The surface that this nanobody covered on its target, a cysteine-rich CPCC domain-containing protein from Gammaproteobacteria, centred on short strands bearing hydrophobic side chains and a glutamate, with loops and helical segments around them. Every structure and binding outcome described here was computed, and none was measured.

Target sequence: MFSVIRNLFKRKPMWYSPEDPTPRVKCECCEYISIAESGNYLICPVCFWEDEGTGWELDEPSGANHGLTIRQGRENFHKYGASESKMVKNVISVEERNNYEYRPDENTL

Starting nanobody sequence: QLQLVESGGGLVQAGGSMRLSCAASRNADLIYMGWHRQAPGKQRELVAKIVNGTPSYADSVKGRFTISRDNTKNTVYLQMNSLKVEDTAVYYCAAFLREERSNYWGQGTQVTVSS

Predicted structure:
């Protein structure tokens, strides 16, 4: 559709959906660049974390993620492949992770 | 492309009830469906969601709001009871489509609770 850029001027049928879904924001749980924007509760396709934006401490419980902290989510992702073990069937395959850039925090390894 | 259409908003007196509906424009594998809200001058907040059939709620609405889903129609409902003025907001339906790995939002419906 030629009007993709021109959609900035008017009429979006999908409110709060990213106009450009290209991944460009790091998911704090799996640390892949996997979501289009921060702070709008987008579900990460890599780990199923629901993004609440920046400024969260690693040990601060997330209401959107059922009380999990980012630290617990990261541990779960490394162990099970998703933010919670019950979400593993809902995320992309390990092979498909290669379609995303991995950008871990340098000091958490 | 999937569309989410909210309905059922409007004006209600405090202590009253209201039911919101959100219908997906086609059948799809929607792992997540839920409701968020944004009051004037406030940040958007999660209200309620259903993920893999399991509901969860923000603390501020527990015991008053009930989310339910009709999977045969890809429709989610929010039953809101014991409404308070603080519940006044635009309510947005949200979904995650597993097949496309995509997030979708509706246009929102206004709920106004008058004292």
């Amino acid at each position: 559709m030629f009007s993709v850029i021109r959609n900035l001027f008017k009429r979006k049928p999908m409110w709060y959906s990213p106009e450009d879904p290209t991944p460009r924001v790091k998911c704090e749980c799996c640390e892949y660049i996997s979501i289009a924007e921060s702070g709008n509760y987008l579900i990460c396709p890599v780990c199923f974390w629901e993004d609440e934006g920046t400024g969260w401490e690693l040990d601060e419980p997330s209401g959107a993620n059922h009380g999990l902290t980012i630290r617990q989510g990261r541990e779960n992702f490394h162990k099970y492949g998703a933010s919670e073990s019950k979400m593993v069937k809902n995320v992309i395959s390990v092979e498909e992770r290669n379609n995303y850039e991995y950008r871990p925090d340098e000091n958490t390894l | 492309q999937l569309q989410l259409v909210e309905s059922g908003g409007g004006l209600v007196q405090a202590g009253g009830s209201m039911r919101l509906s959100c219908a997906a424009s086609r059948n799809a594998d929607l792992i997540y469906m839920g409701w968020h809200r944004q009051a004037p001058g406030k940040q958007r907040e999660l209200v309620a969601k259903i993920v893999n059939g399991t509901p969860s709620y923000a603390d501020s609405v527990k015991g008053r709001f009930t989310i339910s889903r009709d999977n045969t129609k890809n429709t989610v409902y929010l039953q809101m009871n014991s409404l308070k003025v603080e519940d006044t907001a635009v309510y947005y339906c949200a979904a995650f489509l597993r097949e496309e790995r995509s997030n979708y939002w509706g246009q929102g419906t206004q709920v106004t609770v008058s004292s």

Residues are numbered sequentially along each chain, without an antibody numbering scheme. The target's strands presented Tyr41, Leu42, Ile43, Phe48 and Glu50. Its loops added Trp15 to Ser17, Pro45, Ala64, His66, Val91 and Ile92, and its helices supplied Lys86, Met87, Lys89, Asn90 and Glu96. The starting binder met this surface with all three CDRs and part of its framework. Each trial made one mutation in the working design, meaning the best variant up to that point.

In trial 1, the predicted affinity conferred by F96M trailed that of the starting design. The binder's Phe96, in CDR3, had rested against Ile43, Pro45 and Phe48 of the target, and methionine reached Ile43 and Phe48 but not Pro45. Elsewhere in the binder, Arg101 gained a hydrogen bond to the backbone of target Val91, and Arg98 stopped leaning on target Asn90. A slim, flexible chain probably covered this hydrophobic patch less fully than a broad ring.

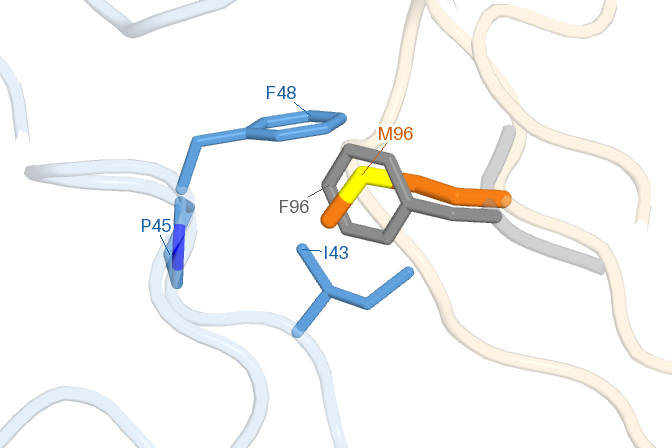
F96M, with the old side chain in gray, the new one in orange, and target residues Ile43, Pro45 and Phe48 in blue. Each close-up shows one of several predicted models, with close polar atoms joined by dashes; some don't hold up in repeat predictions, and the text doesn't count them.

Trial 2, N103F, brought a steep decline from the working design in computed affinity. The binder's Asn103, also in CDR3, had lain against target Leu42 and Ile43 and formed a hydrogen bond with the Ile43 backbone. The variant could not be placed reliably on the target, so its contacts were unknown. Phenylalanine is larger and cannot make that hydrogen bond, and either difference may have mattered.

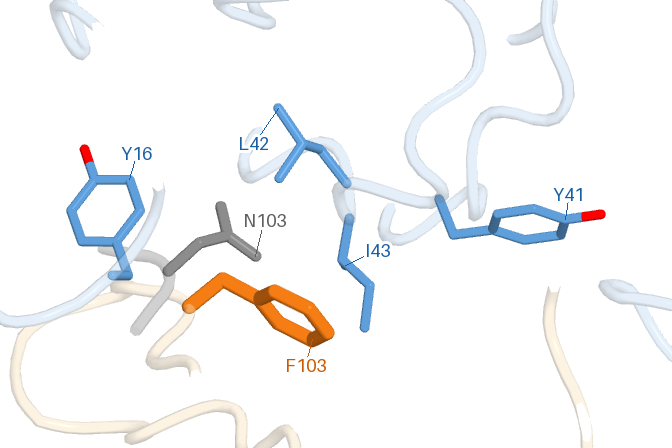
N103F beside target residues Tyr16, Tyr41, Leu42 and Ile43.

N103V, in trial 3, was predicted to be a large loss for binding. Valine is close to asparagine in size, but it branches near the main chain and offers no polar group to the backbone of target Ile43. No trustworthy model of the complex emerged, though the result suggested that bulk alone did not explain the sensitivity of this position.

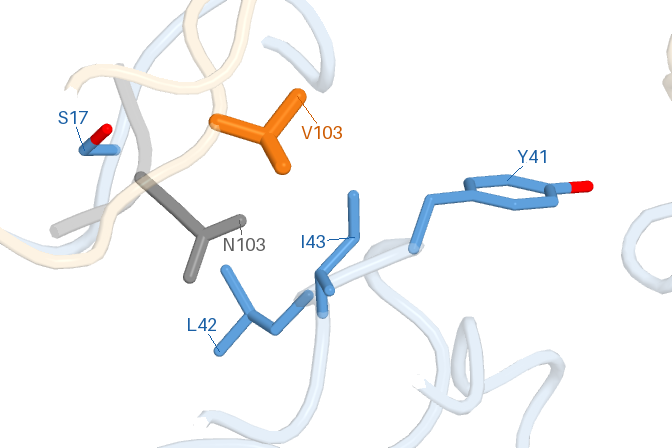
N103V with the target's Ser17, Tyr41, Leu42 and Ile43.

For the F96R variant of trial 4, modelled affinity fell sharply. The mutation put a charged group where the binder's ring had met target Ile43, Pro45 and Phe48, and the binding geometry became uncertain. Burying a charge among nonpolar side chains is costly, which could explain why arginine fared worse than methionine.

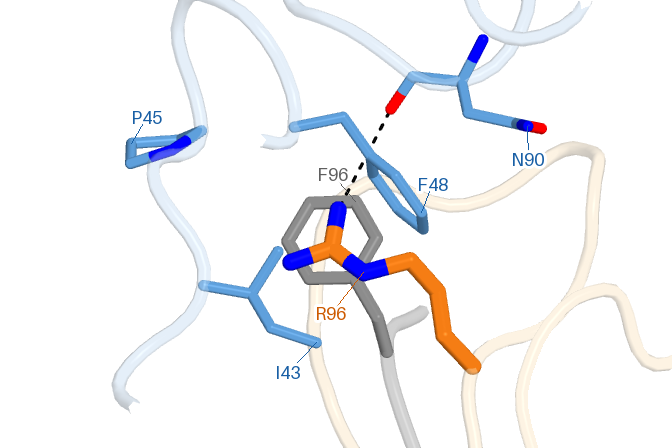
F96R near target residues Ile43, Pro45, Phe48 and Asn90.

In trial 5, I31M was expected to leave the binder holding the target less tightly. At this CDR1 position, isoleucine and methionine both touched target Phe48 and Asn90. The binder's Tyr32 lost its close fit against target Glu50, while its Gln3 picked up target Tyr16. These shifts did not clearly explain the decline, although ordering a more flexible side chain may have carried a cost.

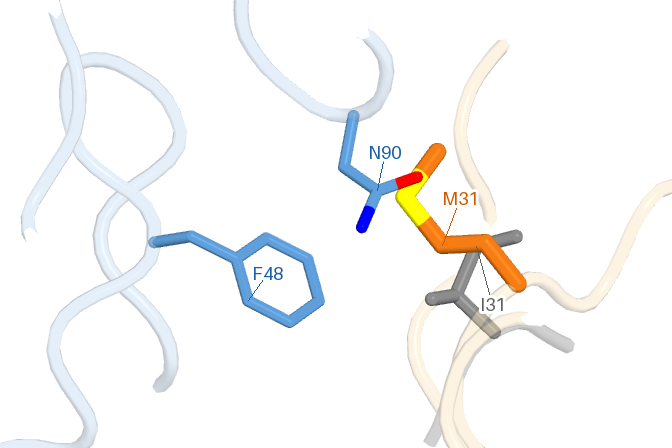
I31M alongside Phe48 and Asn90 of the target.

Trial 6 assessed N103Y, and the binder fell far short of the working design in the predictions. No dependable arrangement of the two proteins was found. Tyrosine can form hydrogen bonds, but its hydroxyl lies at the far end of a ring, probably too distant to replace the short link from binder Asn103 to the backbone of target Ile43.

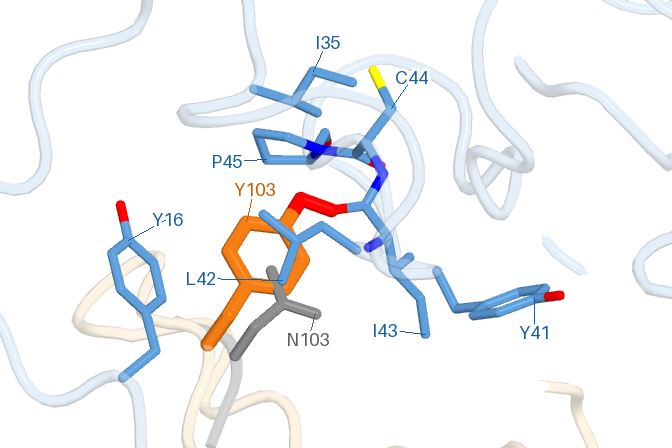
N103Y among target residues including Tyr41, Leu42, Ile43 and Pro45.

The computed affinity conferred by N52W, in trial 7, lagged far behind that of the working design. The binder's Asn52, in CDR2, had been hydrogen-bonded to Asn90 on a target helix. With tryptophan the complex was too uncertain to interpret. A plausible reading was that the large indole neither fitted beside the helix nor reproduced the pairing of two small amides.

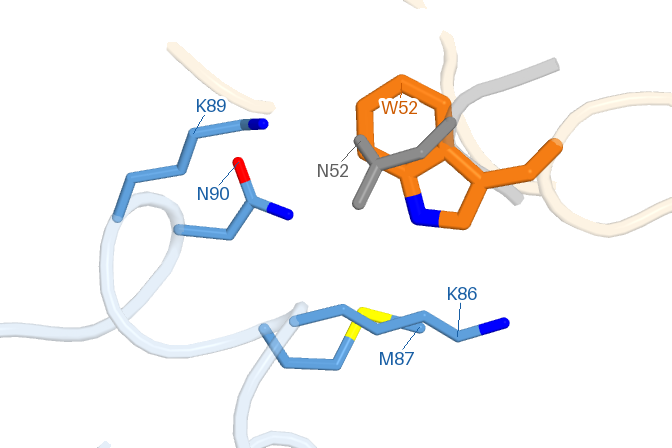
N52W with target residues Lys86, Met87, Lys89 and Asn90.

Trial 8, N103I, registered a large drop in predicted affinity. Isoleucine might have seemed a natural partner for the target's Leu42 and Ile43, yet the modelling did not settle on a credible binding mode. As with valine, added hydrophobicity apparently could not make up for the hydrogen bond to the target backbone.

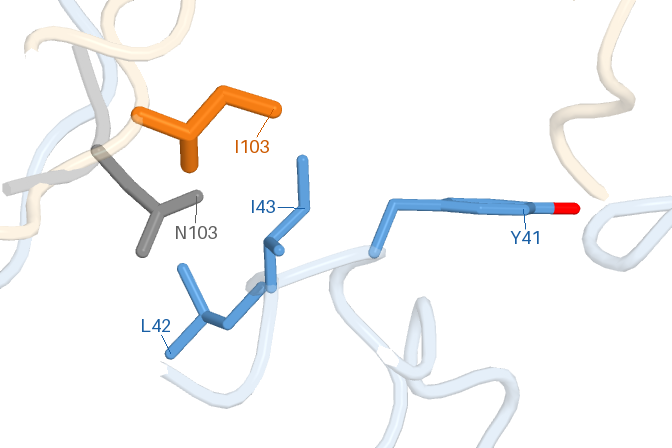
N103I next to the target's Tyr41, Leu42 and Ile43.

S56M, in trial 9, was computed to be roughly neutral for binding. The binder's Ser56, in CDR2, had only grazed target His66, whereas methionine lay against both His66 and Lys86. Binder Arg98 meanwhile lost its packing with target Asn90. The longer reach brought no clear net benefit, and the starting sequence remained the working design.

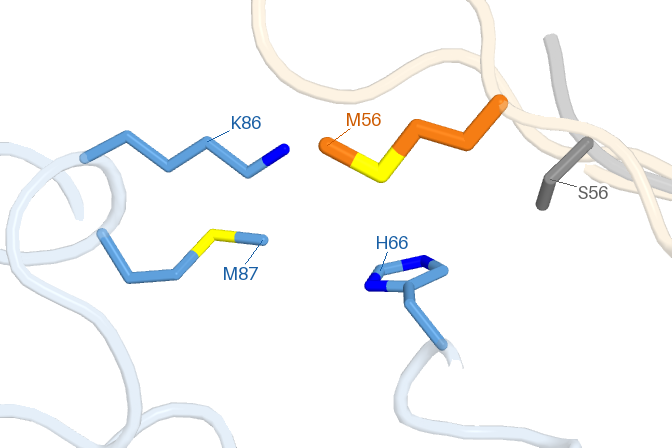
S56M with target residues His66, Lys86 and Met87.

For the S56Y variant of trial 10, predicted affinity improved. Tyrosine settled against target His66, which serine had scarcely reached, and no contacts changed elsewhere. A flat, rigid ring probably matched the histidine better than flexible methionine had, so shape seemed to count as well as length. S56Y was carried forward into the working design.

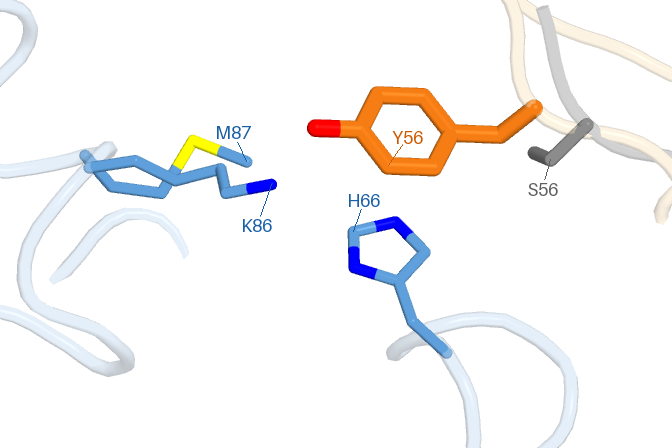
S56Y with target residues His66, Lys86 and Met87.

In trial 11, N103L left the binder, as modelled, binding much less tightly. Leucine kept contact with target Leu42 but gave up both the packing against Ile43 and the hydrogen bond to its backbone. The disturbance spread, as binder Tyr32, Phe96 and Arg98 lost their packing against target Phe48, Pro45 and Asn90, respectively. This suggested that Asn103 helped to seat the surrounding loops in addition to making its own contacts.

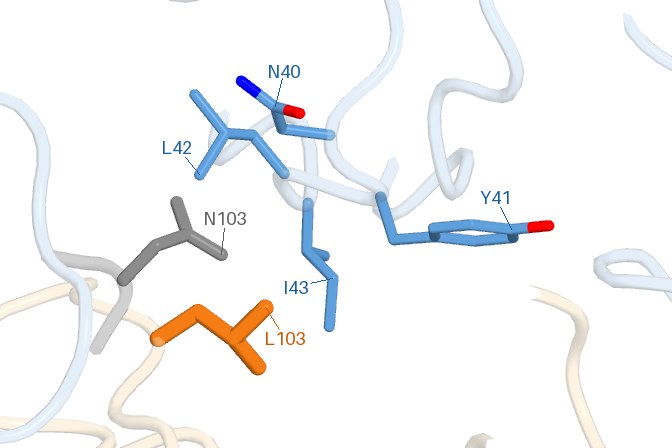
N103L beside Asn40, Tyr41, Leu42 and Ile43 of the target.

Trial 12 assessed I31P, and the binder was predicted to outperform the working design. Proline met target Phe48 and Asn90 just as isoleucine had, and binder Arg98 ceased to rest on Asn90, so the contacts did not account for the gain. Proline restricts the backbone and may have held CDR1 in a suitable shape, an inference consistent with the poorer showing of flexible methionine. I31P joined S56Y in the working design.

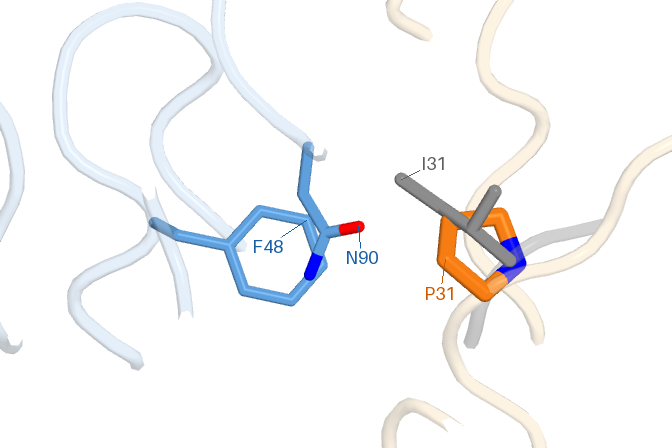
I31P alongside target residues Phe48 and Asn90.

In trial 13, the modelled affinity conferred by R101F exceeded that of the working design. The binder's Arg101, in CDR3, had lain against target Pro45 and Ile92 and formed a salt bridge with Glu96. Phenylalanine kept Ile92 and exchanged the other partners for Asn90 and Val91, while binder Pro31 and Tyr32 drew away from target Phe48. Salt bridges near solvent often contribute little, and laying a ring along this stretch was probably worth more than the contacts surrendered. R101F was kept along with I31P and S56Y.

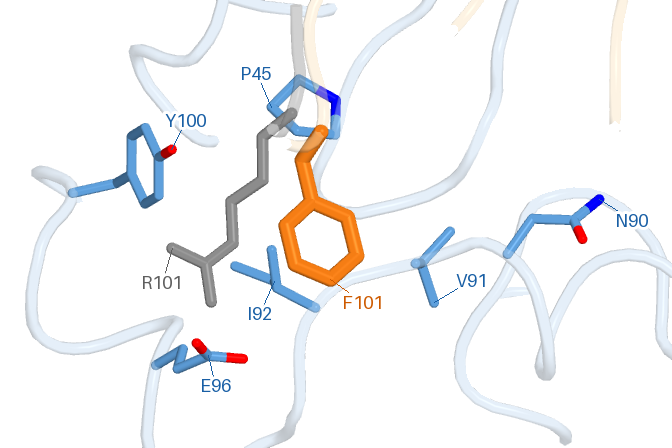
R101F among target residues including Pro45, Asn90, Val91, Ile92 and Glu96.

Trial 14, N103W, marked a severe decline from the working design in expected affinity. Tryptophan still pressed against target Leu42 and Ile43, and binder Tyr32 regained target Phe48, but the hydrogen bond to the Ile43 backbone was gone. Because the packing survived, this trial pointed most directly to that bond as the important feature. Covering a backbone polar group without giving it a partner is generally unfavorable.

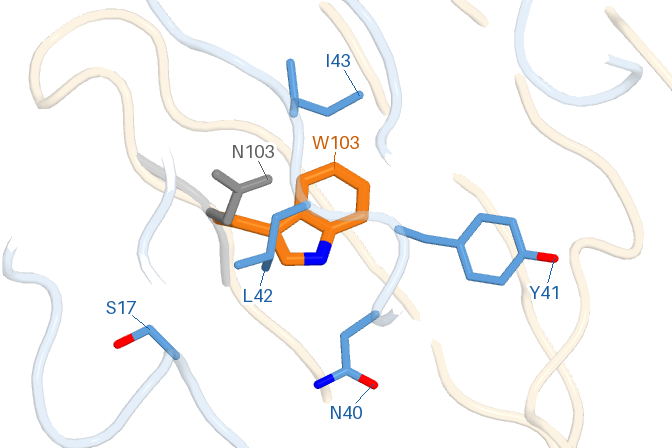
N103W with the target's Ser17, Asn40, Tyr41, Leu42 and Ile43.

Y104F, in trial 15, was about neutral for predicted binding. The binder's Tyr104, at the end of CDR3, had leaned on target Tyr16, whereas phenylalanine only brushed Trp15 and Tyr16. Neither the hydroxyl nor the closer contact appeared to contribute much, and the working design retained tyrosine.

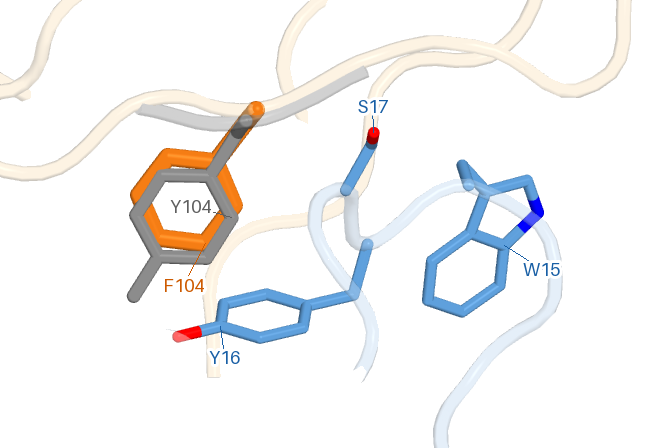
Y104F near target residues Trp15, Tyr16 and Ser17.

For the Y32K variant of trial 16, computed affinity declined steeply. The binder's Tyr32, in CDR1, had fitted against target Ile43 and Glu50 and was hydrogen-bonded to the glutamate. Lysine still touched Ile43 and formed a salt bridge with Glu50, while binder Phe96 lost target Pro45. Since Glu50 already paired with the binder's Lys49, another positive charge probably added too little to repay the loss of the ring.

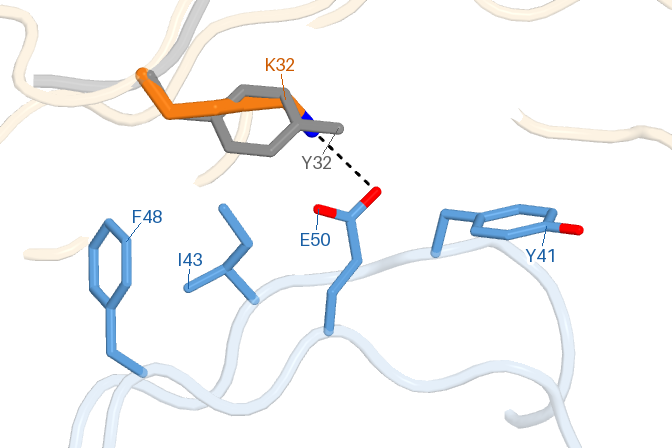
Y32K with Tyr41, Ile43, Phe48 and Glu50 of the target.

In trial 17, R98D was predicted to leave the binder attached less tightly. The binder's Arg98, in CDR3, had made hydrogen bonds to target Asn90 and the backbone of Lys89. Aspartate hardly reached either residue, and binder Phe96 again slipped off target Pro45. The short, acidic side chain presumably lacked both the length and the hydrogen-bond donors that this helical segment called for, and the mutation was not kept.

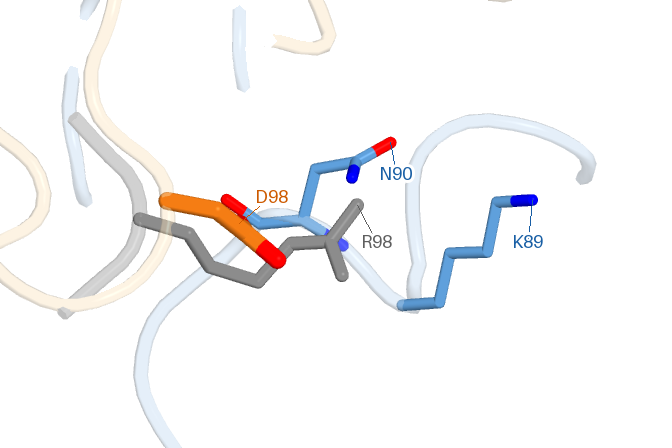
R98D beside target residues Lys89 and Asn90.

The best design overall was that of trial 13, which combined I31P, S56Y and R101F. Its predicted binding was far better than that of the starting design, and its interface was modelled with confidence.

Final nanobody sequence: QLQLVESGGGLVQAGGSMRLSCAASRNADLPYMGWHRQAPGKQRELVAKIVNGTPYYADSVKGRFTISRDNTKNTVYLQMNSLKVEDTAVYYCAAFLREEFSNYWGQGTQVTVSS

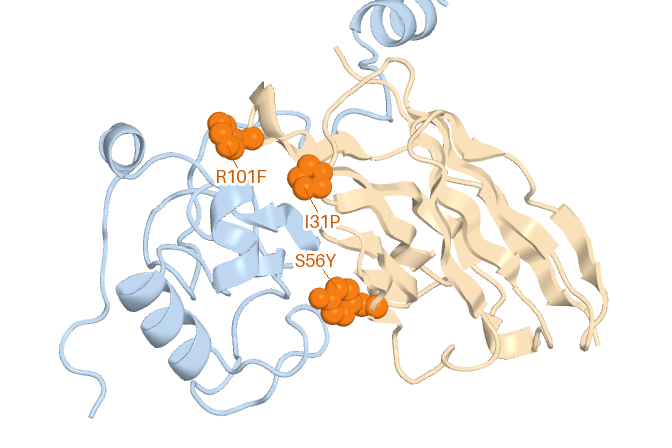
The whole final complex, with the target in pale blue, the binder in pale orange, and the side chains of I31P, S56Y and R101F as orange spheres.

Taken together, the predictions favored a binder that met the target's strands with aromatic rings and well-placed polar groups. They called for asparagine at binder position 103, bonded to the backbone of target Ile43, for phenylalanine at 96 over Ile43, Pro45 and Phe48, and for tyrosine at 32 against Ile43 and Glu50. The binder's His36 and Lys49 also engaged Glu50, and its Arg44 and Trp105 contacted Tyr41, but no trial tested their importance.

Around that core, the predictions favored keeping the binder's Asn52 and Arg98 as hydrogen-bond partners for target Asn90. They preferred proline at binder position 31, phenylalanine at 101 along target Asn90 to Ile92, and tyrosine at 56, which lay against target His66 and in the final model also bonded to Lys86. Position 104 accepted either tyrosine or phenylalanine. The changes they weighed against most heavily were an aliphatic or aromatic residue at 103, a positive charge at 32 or 96, and tryptophan at 52, followed by methionine at 31 or 96 and aspartate at 98.